Client: One residue stands out at this site: a lysine on a target helix, flanked by greasy and polar neighbours, facing the heavy chain of an antibody Fv. The target is a receptor ligand binding region domain-containing protein from Rosaceae, possibly one domain of it.
Target sequence: MAAAAAAVENTKIPVNVGVVVDLDAPSGKTYLSCIKMALQDFYASHAHFNTRLVLHTRNSNQTVVGAAAAALDLIKNVEVQAILGPETSMQASFVVNLGDEAHVPIVSFSASVPL
Starting antibody, heavy then light chain, numbered sequentially along each: VH: DVQLQESGPSLVKPSQTLSLTCSVTGDDIEFTLNSWIRKFPGNRLEYMGYVDVVGETDYNPSLKSRISITRDTSKNQYYLDLNSVTTEDTATYYCANNLLLYWGQGTLVTVSA VL: DIVLTQSPATLSVTPGNSVSLSCRASQSVLNKLHWYQQKSHESPRLLIKAASNLMSGIPSRFSGSGSGTDFTLSINSVETEDFGMYFCQQSRLLRLTFGGGTKLEIK

Backbone model:
Amino acid sequence: MAAAAAAVENTKIPVNVGVVVDLDAPSGKTYLSCIKMALQDFYASHAHFNTRLVLHTRNSNQTVVGAAAAALDLIKNVEVQAILGPETSMQASFVVNLGDEAHVPIVSFSASVPL
Amino acid sequence: DVQLQESGPSLVKPSQTLSLTCSVTGDDIEFTLNSWIRKFPGNRLEYMGYVDVVGETDYNPSLKSRISITRDTSKNQYYLDLNSVTTEDTATYYCANNLLLYWGQGTLVTVSA
Amino acid sequence: DIVLTQSPATLSVTPGNSVSLSCRASQSVLNKLHWYQQKSHESPRLLIKAASNLMSGIPSRFSGSGSGTDFTLSINSVETEDFGMYFCQQSRLLRLTFGGGTKLEIK
Repeated sequence: MAAAAAAVENTKIPVNVGVVVDLDAPSGKTYLSCIKMALQDFYASHAHFNTRLVLHTRNSNQTVVGAAAAALDLIKNVEVQAILGPETSMQASFVVNLGDEAHVPIVSFSASVPL
Repeated sequence: DVQLQESGPSLVKPSQTLSLTCSVTGDDIEFTLNSWIRKFPGNRLEYMGYVDVVGETDYNPSLKSRISITRDTSKNQYYLDLNSVTTEDTATYYCANNLLLYWGQGTLVTVSA
Repeated sequence: DIVLTQSPATLSVTPGNSVSLSCRASQSVLNKLHWYQQKSHESPRLLIKAASNLMSGIPSRFSGSGSGTDFTLSINSVETEDFGMYFCQQSRLLRLTFGGGTKLEIK
């Protein structure tokens, strides 16, 4: 049985998830709000799960270098299990390479992947 | 930049309730794991408990009957209440979040008559 | 709860020498073991995350190793600014737990 579907127990397992968006842009604020709403909806019916997703948000500062720096910080210093974002294809190409090297899955918004 | 700041009284009389506030900027506490820790004068650290992303709490068993951790997501604040304090509760109290990645400065609370 | 046992409780060292601090977990924490330094009147400072990952801004004389239940923090060529308390902390399971600490003091 997968850990995410494990039987209900008293002990919880925290799971770090990174989010990389343009926090100063309407699009980035919208993506972040959607992620938060999806997480709220998920736990509304799945609070019994023994995992707890913990979000770590970073600003890409509307640049490729900013997105790459944010992703590196999340991978190296936070040690996230996955990253949601970044927003643009150019940002994503760099971030995916970092994720592949670190074995951290990247779910980029540039491919219009729904949450 | 995530910042946490503890606030509350620095002196509490025995048998009263110790109440502290953690104000958080730079992150949304609804989607983080929010903890209280204390350091005793002998430098021992004690994890007091947390409130999680669904609003559920879990407390150190040694404190379970006396402790309450709550949050107000509209103010981006979370709180510690410790009832029936004694001089053994004199400590520096820290709030911390994201699995203790970010810490407040700490606030010394002295329990004395 | 996962119990973390640190040894020794106190370690006296002459600056310039190297030391190792031990942390043993009561059950496997995988690599979810972190090392903190705490000096008087300061918040704990994260040194090593996930057993071996040195945090940005931490001097390279600090290193971490181990996995599962046995972990080591090493300080190569101790400097006077390194004296203080060192704690291990696990994040494999909630509630989070700390070790009892090792005091590093000047010999």
That lysine is K36, and H:D28 forms a salt bridge with it. How firm is all this?

Consultant: Every structure and binding effect here is computed, not measured. The starting antibody is the first template.

Client: Take H:T32L/L:K32T/L:K49Y. In the template, H:T32 in CDR-H1 grazes target V54 and L55, L:K32 in CDR-L1 comes near Q81, and framework L:K49 lies against N77 and V78. Does this variant make a weaker binder of the target?

Consultant: Yes, far weaker, by prediction. L:Y49 keeps N77 but loses V78, and neither H:L32 nor L:T32 holds a steady contact. H:D28 no longer lies against K36, and H:F31 loses L55. Those losses probably matter, though three substitutions share the blame.

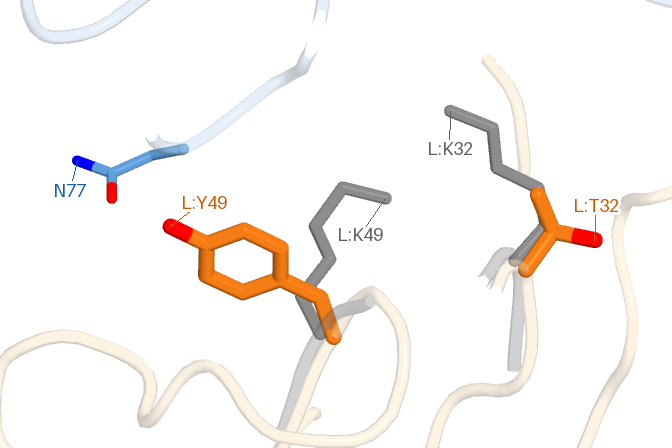
L:K49Y and L:K32T near target N77, with the old side chains gray, the new ones orange and the target's residues blue. In every panel, a dashed line is a polar contact in that particular model; a bond that most other predictions lack is treated as absent in the text.

Client: Same template, now H:L101Y/L:A50L/L:L94F. H:L101 in CDR-H3 skims target V78, L:A50 in CDR-L2 skims E79, and L:L94 in CDR-L3 rests on K12 and P14 while its backbone hydrogen-bonds with K12's. If the binder carried these, would its predicted binding get stronger?

Consultant: No, it would weaken greatly. The model finds no trustworthy placement for the variant, so there are no new contacts to read, and the three substitutions can't be told apart.

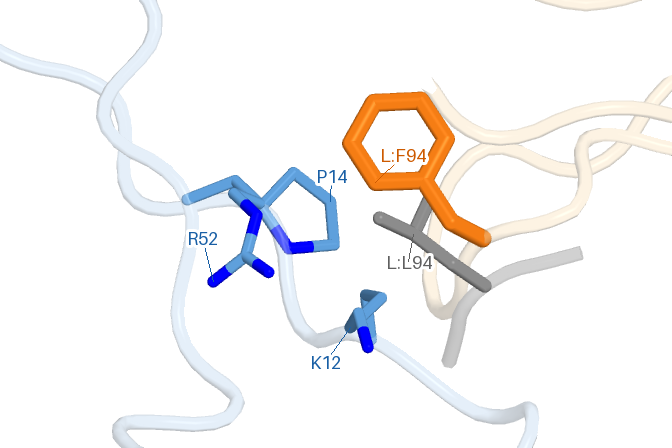
L:L94F beside target K12, P14 and R52.

Client: Then H:V54T/H:N98R, still on the starting antibody. H:V54 in CDR-H2 sits against target Y43, and H:N98 in CDR-H3 against H56. Is predicted binding tightened or loosened?

Consultant: Loosened, and by a lot. H:T54 still meets Y43 and H:R98 still meets H56, but the new arginine comes close to target R58. Two positive charges there likely repel, although the threonine may contribute.

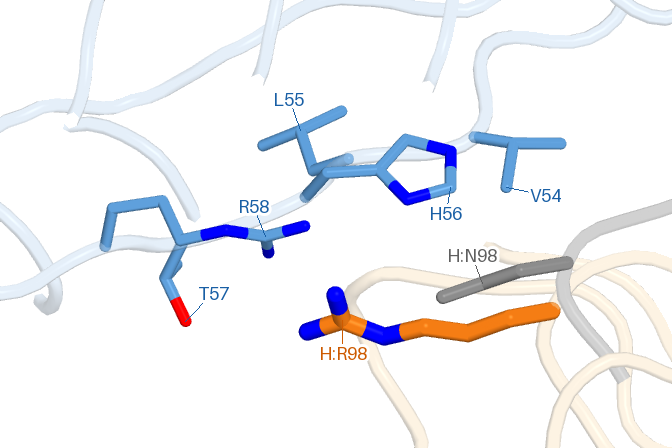
H:N98R among target V54, L55, H56, T57 and R58.

Client: Could you check whether H:L33G/L:L93F gives the target a stronger partner than the running best, which is unchanged? H:L33 in CDR-H1 brushes target V54, and L:L93 in CDR-L3 lies on T11.

Consultant: A much weaker one, the model expects. L:F93 reaches I13 as well as T11, but H:G33 touches nothing steadily. The pose shifts, and H:D28 loses its salt bridge with K36, a plausible cost. Which substitution moves the pose is unclear.

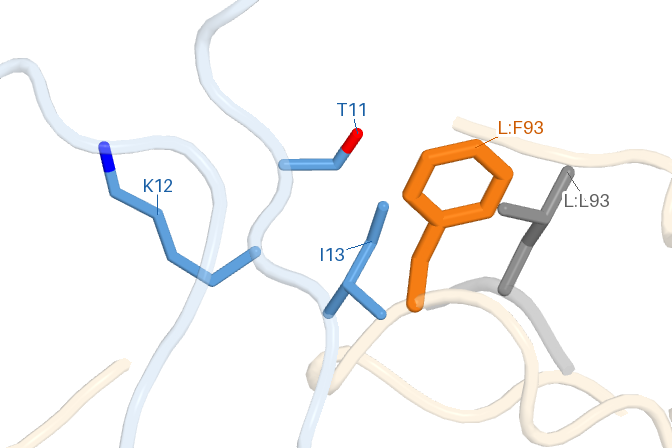
L:L93F next to target T11, K12 and I13.

Client: Next, H:L99F/L:L93R/L:L94I on that same template. H:L99 in CDR-H3 leans on target P14, L:L93 on T11, and L:L94 on K12 and P14, with its backbone bond to K12. Tighter or looser predicted binding?

Consultant: Looser, by a wide margin. Again no reliable pose emerges, so the contacts explain nothing, and no single substitution can be blamed.

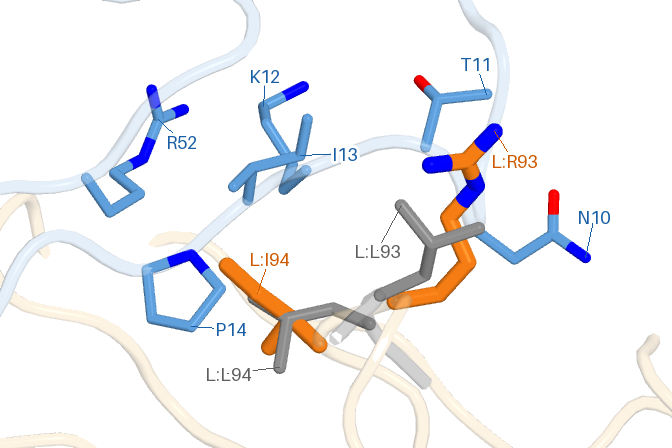
L:L94I and L:L93R facing target N10, T11, K12, I13, P14 and R52.

Client: L:L94F can be tried alone on the starting antibody, where L:L94 has those contacts with target K12 and P14. Does it make a weaker binder?

Consultant: Yes, far weaker in the prediction, and this time one substitution is responsible. No dependable pose is found. The likely reason is size: a phenylalanine ring is bulkier than leucine and may not fit beside K12 and P14.

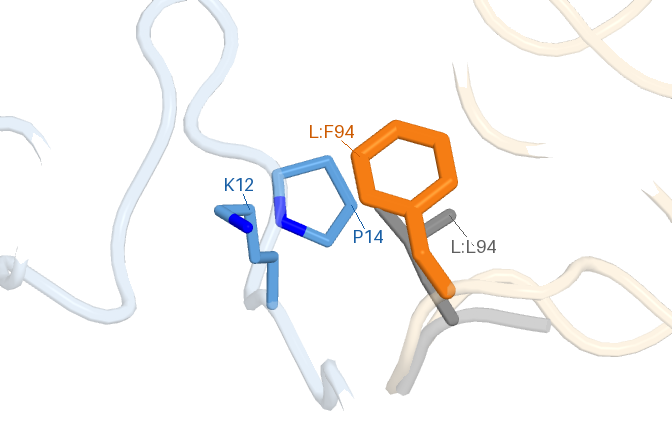
L:L94F alone, with target K12 and P14.

Client: Another single change to the starting antibody: H:T32F, in CDR-H1, where the threonine only grazes target V54 and L55. Would predicted binding get stronger?

Consultant: No, it would weaken, though less drastically. H:F32 merely brushes L55. Nearby, H:E30 takes over the salt bridge with K36 that H:D28 gives up, and H:F31 gains L32. The large ring seems to disturb the loop without earning a firm contact of its own.

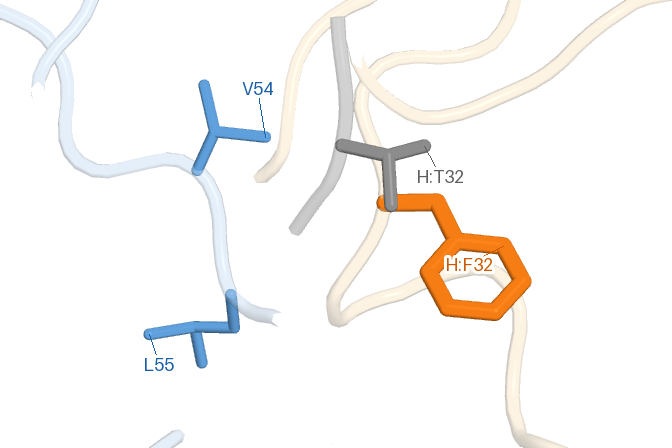
H:T32F near target V54 and L55.

Client: Now H:V54I/L:M55H, again on the starting antibody. H:V54 in CDR-H2 sits against target Y43, and L:M55 in CDR-L2 against N77. Tightened or loosened?

Consultant: Tightened, by the model's estimate, so this variant becomes the template. Both new residues keep their partners. H:E30 now forms a salt bridge with K36 and H:F31 reaches L32, while H:D28 loses its packing on K36. The acid's closer approach to the lysine may help, but the pair can't be separated yet.

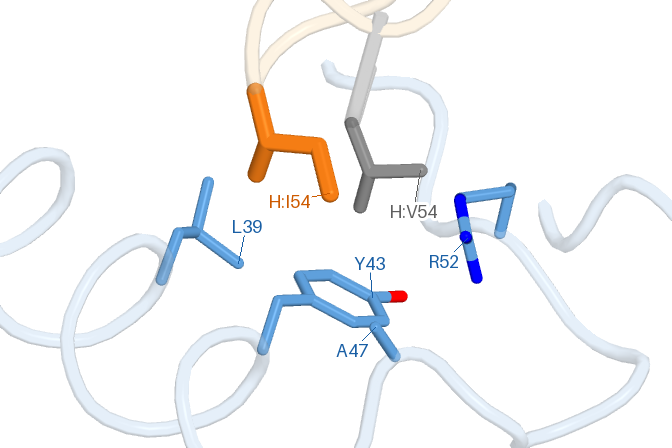
H:V54I around target L39, Y43, A47 and R52.

Client: On the new template, does H:Y102E/L:K49H/L:L54R give a stronger partner? H:Y102 in CDR-H3 hydrogen-bonds to target R58, L:K49 lies along N77 and V78, and the backbone of L:L54 in CDR-L2 bonds to K76.

Consultant: No, an equivalent one is predicted, so the template stays. H:E102 has no steady contact and L:R54 only skims K76. L:H49 gains hydrogen bonds to E79 and K76's backbone, but L:N53 loses its own to K76. Gains and losses may roughly cancel.

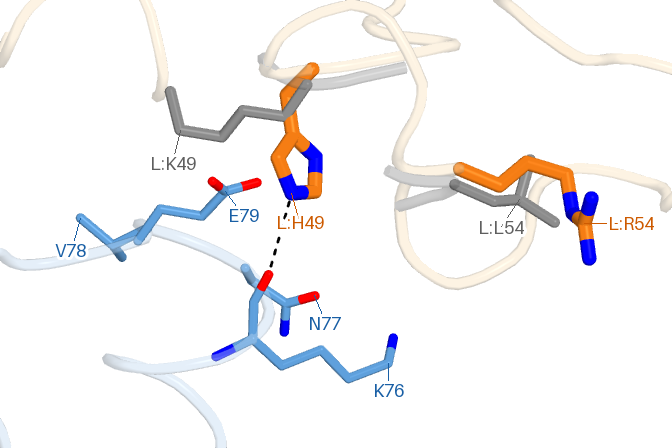
L:K49H and L:L54R along target K76, N77, V78 and E79.

Client: What about H:E30P/L:L54M/L:L94R on that template? H:E30 in CDR-H1 has its salt bridge with target K36, L:L54 its backbone bond to K76, and L:L94 its hold on K12 and P14. Tighter or looser?

Consultant: Much looser, according to the prediction. The antibody settles in a different pose, with L:R94 over by L23, D24, A25, P26 and K29. H:P30 and L:M54 hold nothing steadily. Proline has no charge to offer K36, which probably hurts, but the three changes remain entangled.

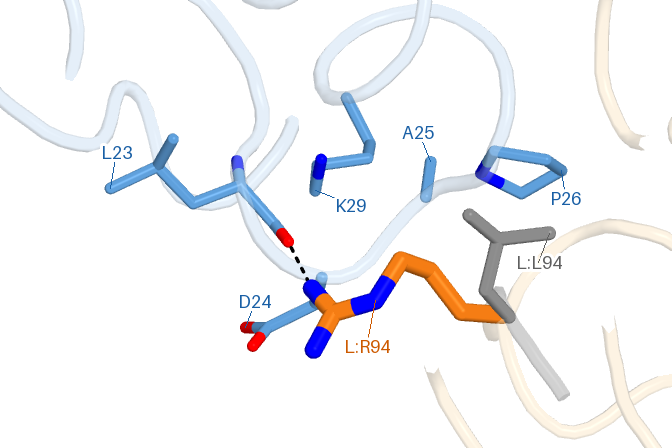
L:L94R near target L23, D24, A25, P26 and K29, with the old binder laid onto the new pose.

Client: Put methionine back with L:H55M, leaving H:I54 in the template. L:H55 in CDR-L2 lies against target N77. Does that make a weaker binder?

Consultant: Yes, weaker in the model. L:M55 loses steady contact, and neighbouring L:N53 loses its hydrogen bonds to K76. Histidine is more polar than methionine and probably suits this polar edge better. The single change shows that histidine matters to the template.

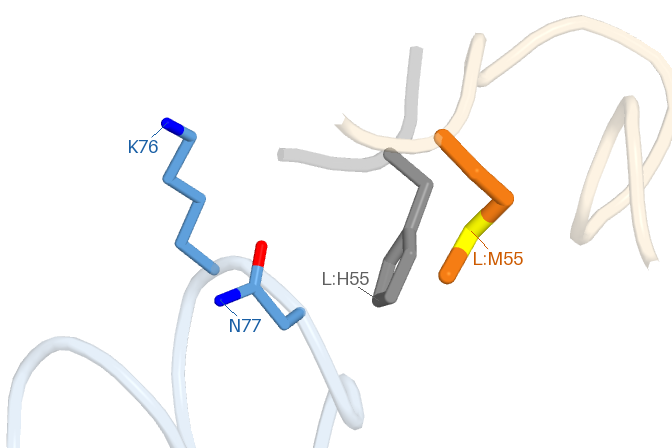
L:H55M beside target K76 and N77.

Client: Next on the same template, H:E30D/H:F31Y/H:Y102D. H:E30 pairs with target K36, H:F31 covers L32, K36 and L55 and shares a backbone bond with L55, and H:Y102 bonds to R58. Would predicted binding get stronger?

Consultant: Yes, stronger, and this variant becomes the template. H:D30 keeps the salt bridge with K36, and H:Y31 keeps L32 and K36 but loses L55. H:D102 has no steady contact. On paper contacts are lost, so the contacts don't explain the gain, and no one substitution can claim it.

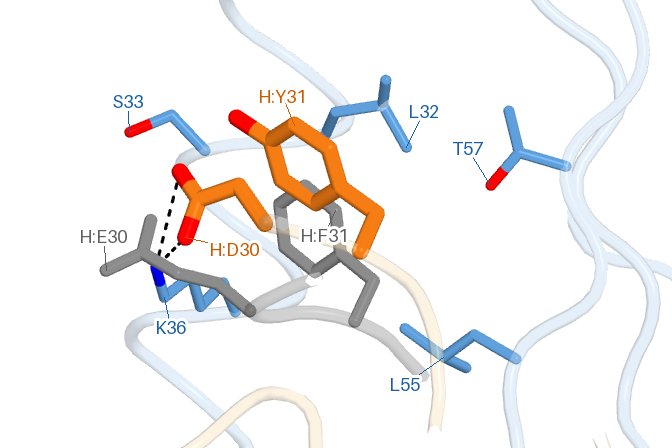
H:F31Y and H:E30D among target L32, S33, K36, L55 and T57.

Client: Back to CDR-H3 with H:N98E alone on the newest template, where H:N98 rests on target H56. Tightened or loosened?

Consultant: Tightened, the model suggests, so it becomes the template. H:E98 still covers H56, adds a hydrogen bond to it, and forms a salt bridge with R58. Opposite charges are the likely reason, just as like charges were the suspected problem with arginine here.

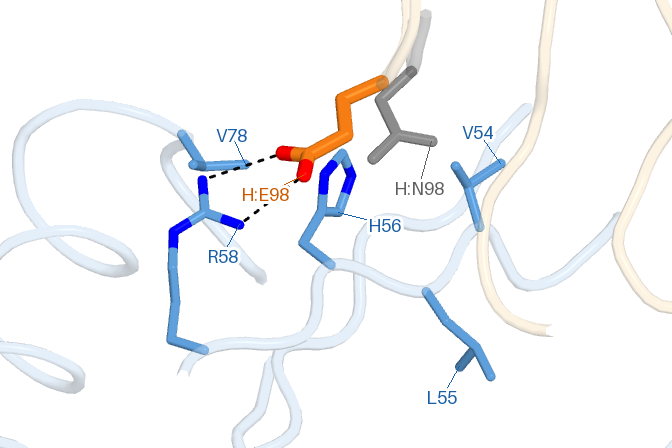
H:N98E with target V54, L55, H56, R58 and V78.

Client: Could you check whether L:L93N, alone on that template, gives a stronger partner? L:L93 in CDR-L3 lies on target T11.

Consultant: No, an equivalent one is expected, and the template stays. L:N93 still lies on T11. A polar side chain of similar size seems to serve as well as leucine beside this threonine.

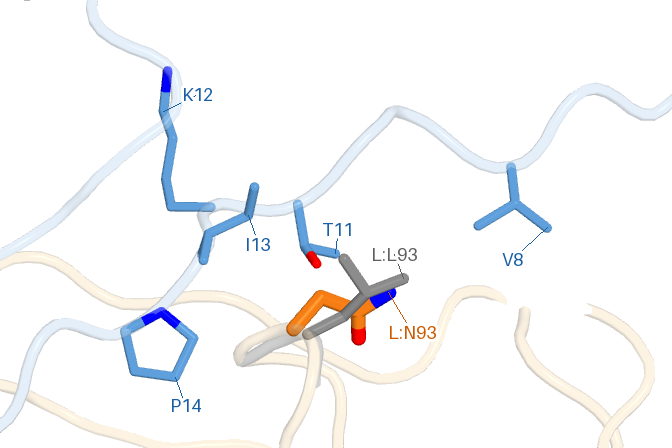
L:L93N by target V8, T11, K12, I13 and P14.

Client: Then H:Y31I/H:T32M/H:L33M, all in CDR-H1 of the same template. H:Y31 covers target L32 and K36 and bonds to S33, H:T32 grazes L55, and H:L33 sits on V54. Tighter or looser?

Consultant: Far looser, as modelled. H:M32 and H:M33 keep their neighbours, but H:I31 trades K36 and S33 for T57, keeping only L32. Isoleucine can't replace tyrosine's hydroxyl, a probable loss. L:N53 also lets go of K76, so the cause isn't isolated.

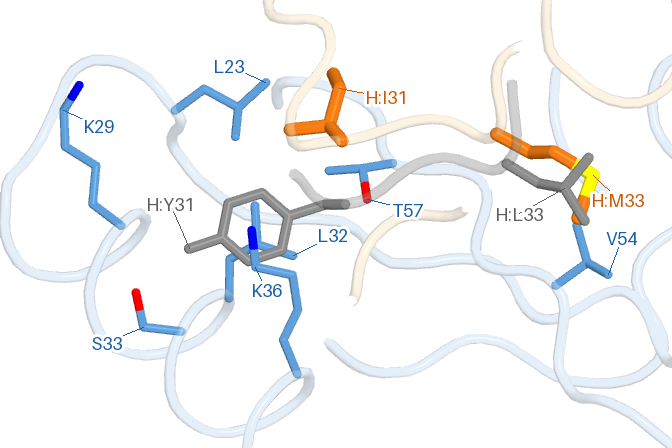
H:Y31I and H:L33M near target L23, K29, L32, S33, K36, V54 and T57.

Client: In CDR-L3, try L:R92F/L:L93F/L:R95N on that template. L:R92 skims target I13 and P14, L:L93 lies on T11, and L:R95 bonds to E9's backbone and, through its own backbone, to T11. Does this weaken the binder?

Consultant: Yes, it is predicted weaker. L:F93 adds I13, but L:F92 gains nothing firm and L:N95 only comes near N10. Asparagine is shorter than arginine, so losing reach at 95 may be the cost. The three changes came together, so that stays tentative.

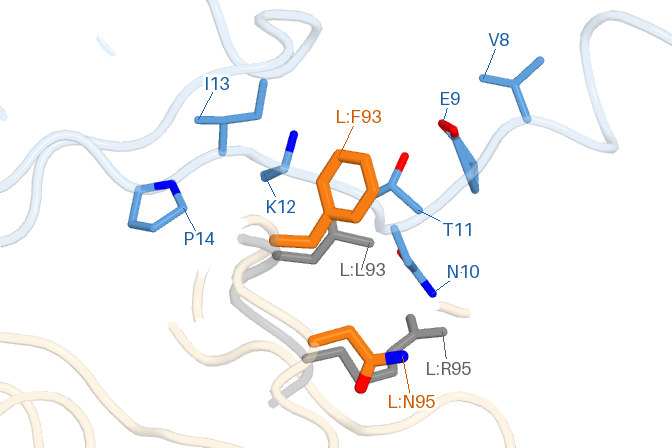
L:L93F and L:R95N across target V8, E9, N10, T11, K12, I13 and P14.

Client: And L:A50K/L:L93A, still on that template? L:A50 in CDR-L2 skims target E79, and L:L93 lies on T11. Would predicted binding get stronger?

Consultant: No, it would weaken. L:K50 does form a salt bridge with E79, but L:A93 only grazes T11, K12 and P14. H:D30 also loses its packing on K36. Alanine's small side chain probably leaves T11 poorly covered, and the new salt bridge doesn't make up for the combined losses.

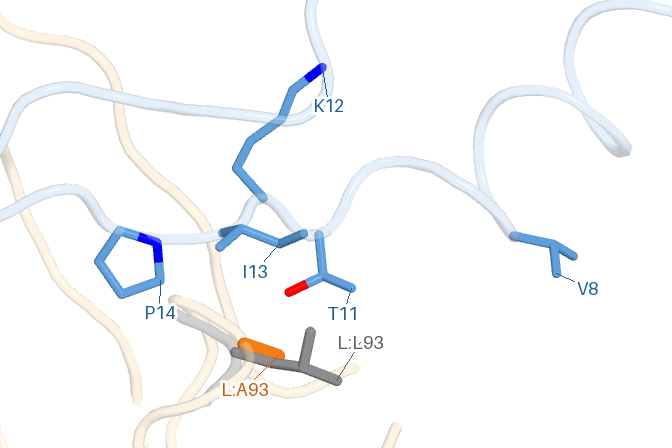
L:L93A at target V8, T11, K12, I13 and P14.

Client: Which design ends up on top?

Consultant: The H:N98E variant, predicted far stronger than the starting antibody. It carries H:E30D/H:F31Y/H:V54I/H:N98E/H:Y102D/L:M55H.
Final antibody, heavy then light chain: VH: DVQLQESGPSLVKPSQTLSLTCSVTGDDIDYTLNSWIRKFPGNRLEYMGYVDVIGETDYNPSLKSRISITRDTSKNQYYLDLNSVTTEDTATYYCANELLLDWGQGTLVTVSA VL: DIVLTQSPATLSVTPGNSVSLSCRASQSVLNKLHWYQQKSHESPRLLIKAASNLHSGIPSRFSGSGSGTDFTLSINSVETEDFGMYFCQQSRLLRLTFGGGTKLEIK

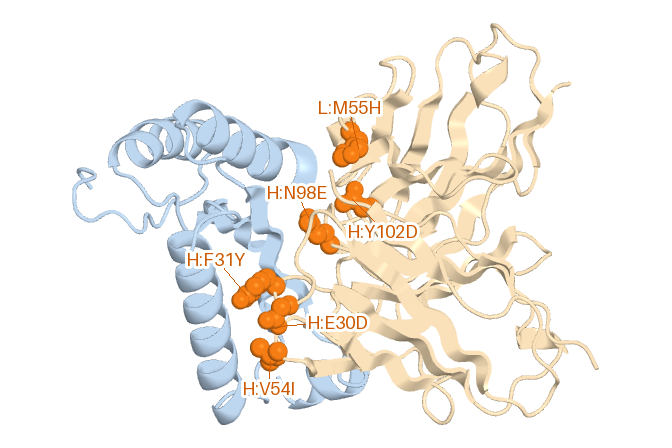
The whole final complex, target pale blue and binder pale orange, with the side chains that differ from the start as orange spheres.

Client: So what does this target want from a binder?

Consultant: The predictions favor acids facing its positive charges. Glutamate at H:98, beside target H56 and R58, has the clearest support, while arginine there fared badly in company. At H:30, either acid can pair with K36. Tyrosine at H:31 suits L32, K36 and S33, though its benefit was never isolated.

On the light chain, keep leucine at L:94 against K12 and P14, since phenylalanine alone loses the pose. L:93 needs a side chain that covers T11: leucine or asparagine serves, alanine looks too small, and larger ones never came out ahead. Histidine at L:55 is favored beside N77, and arginine at L:95 looks worth keeping near E9 and T11.

Avoid bulk at H:32, where phenylalanine alone does harm. The tyrosine at H:102 looks dispensable despite its bond to R58. And don't count a new contact as a gain until the rest of the interface is seen to hold.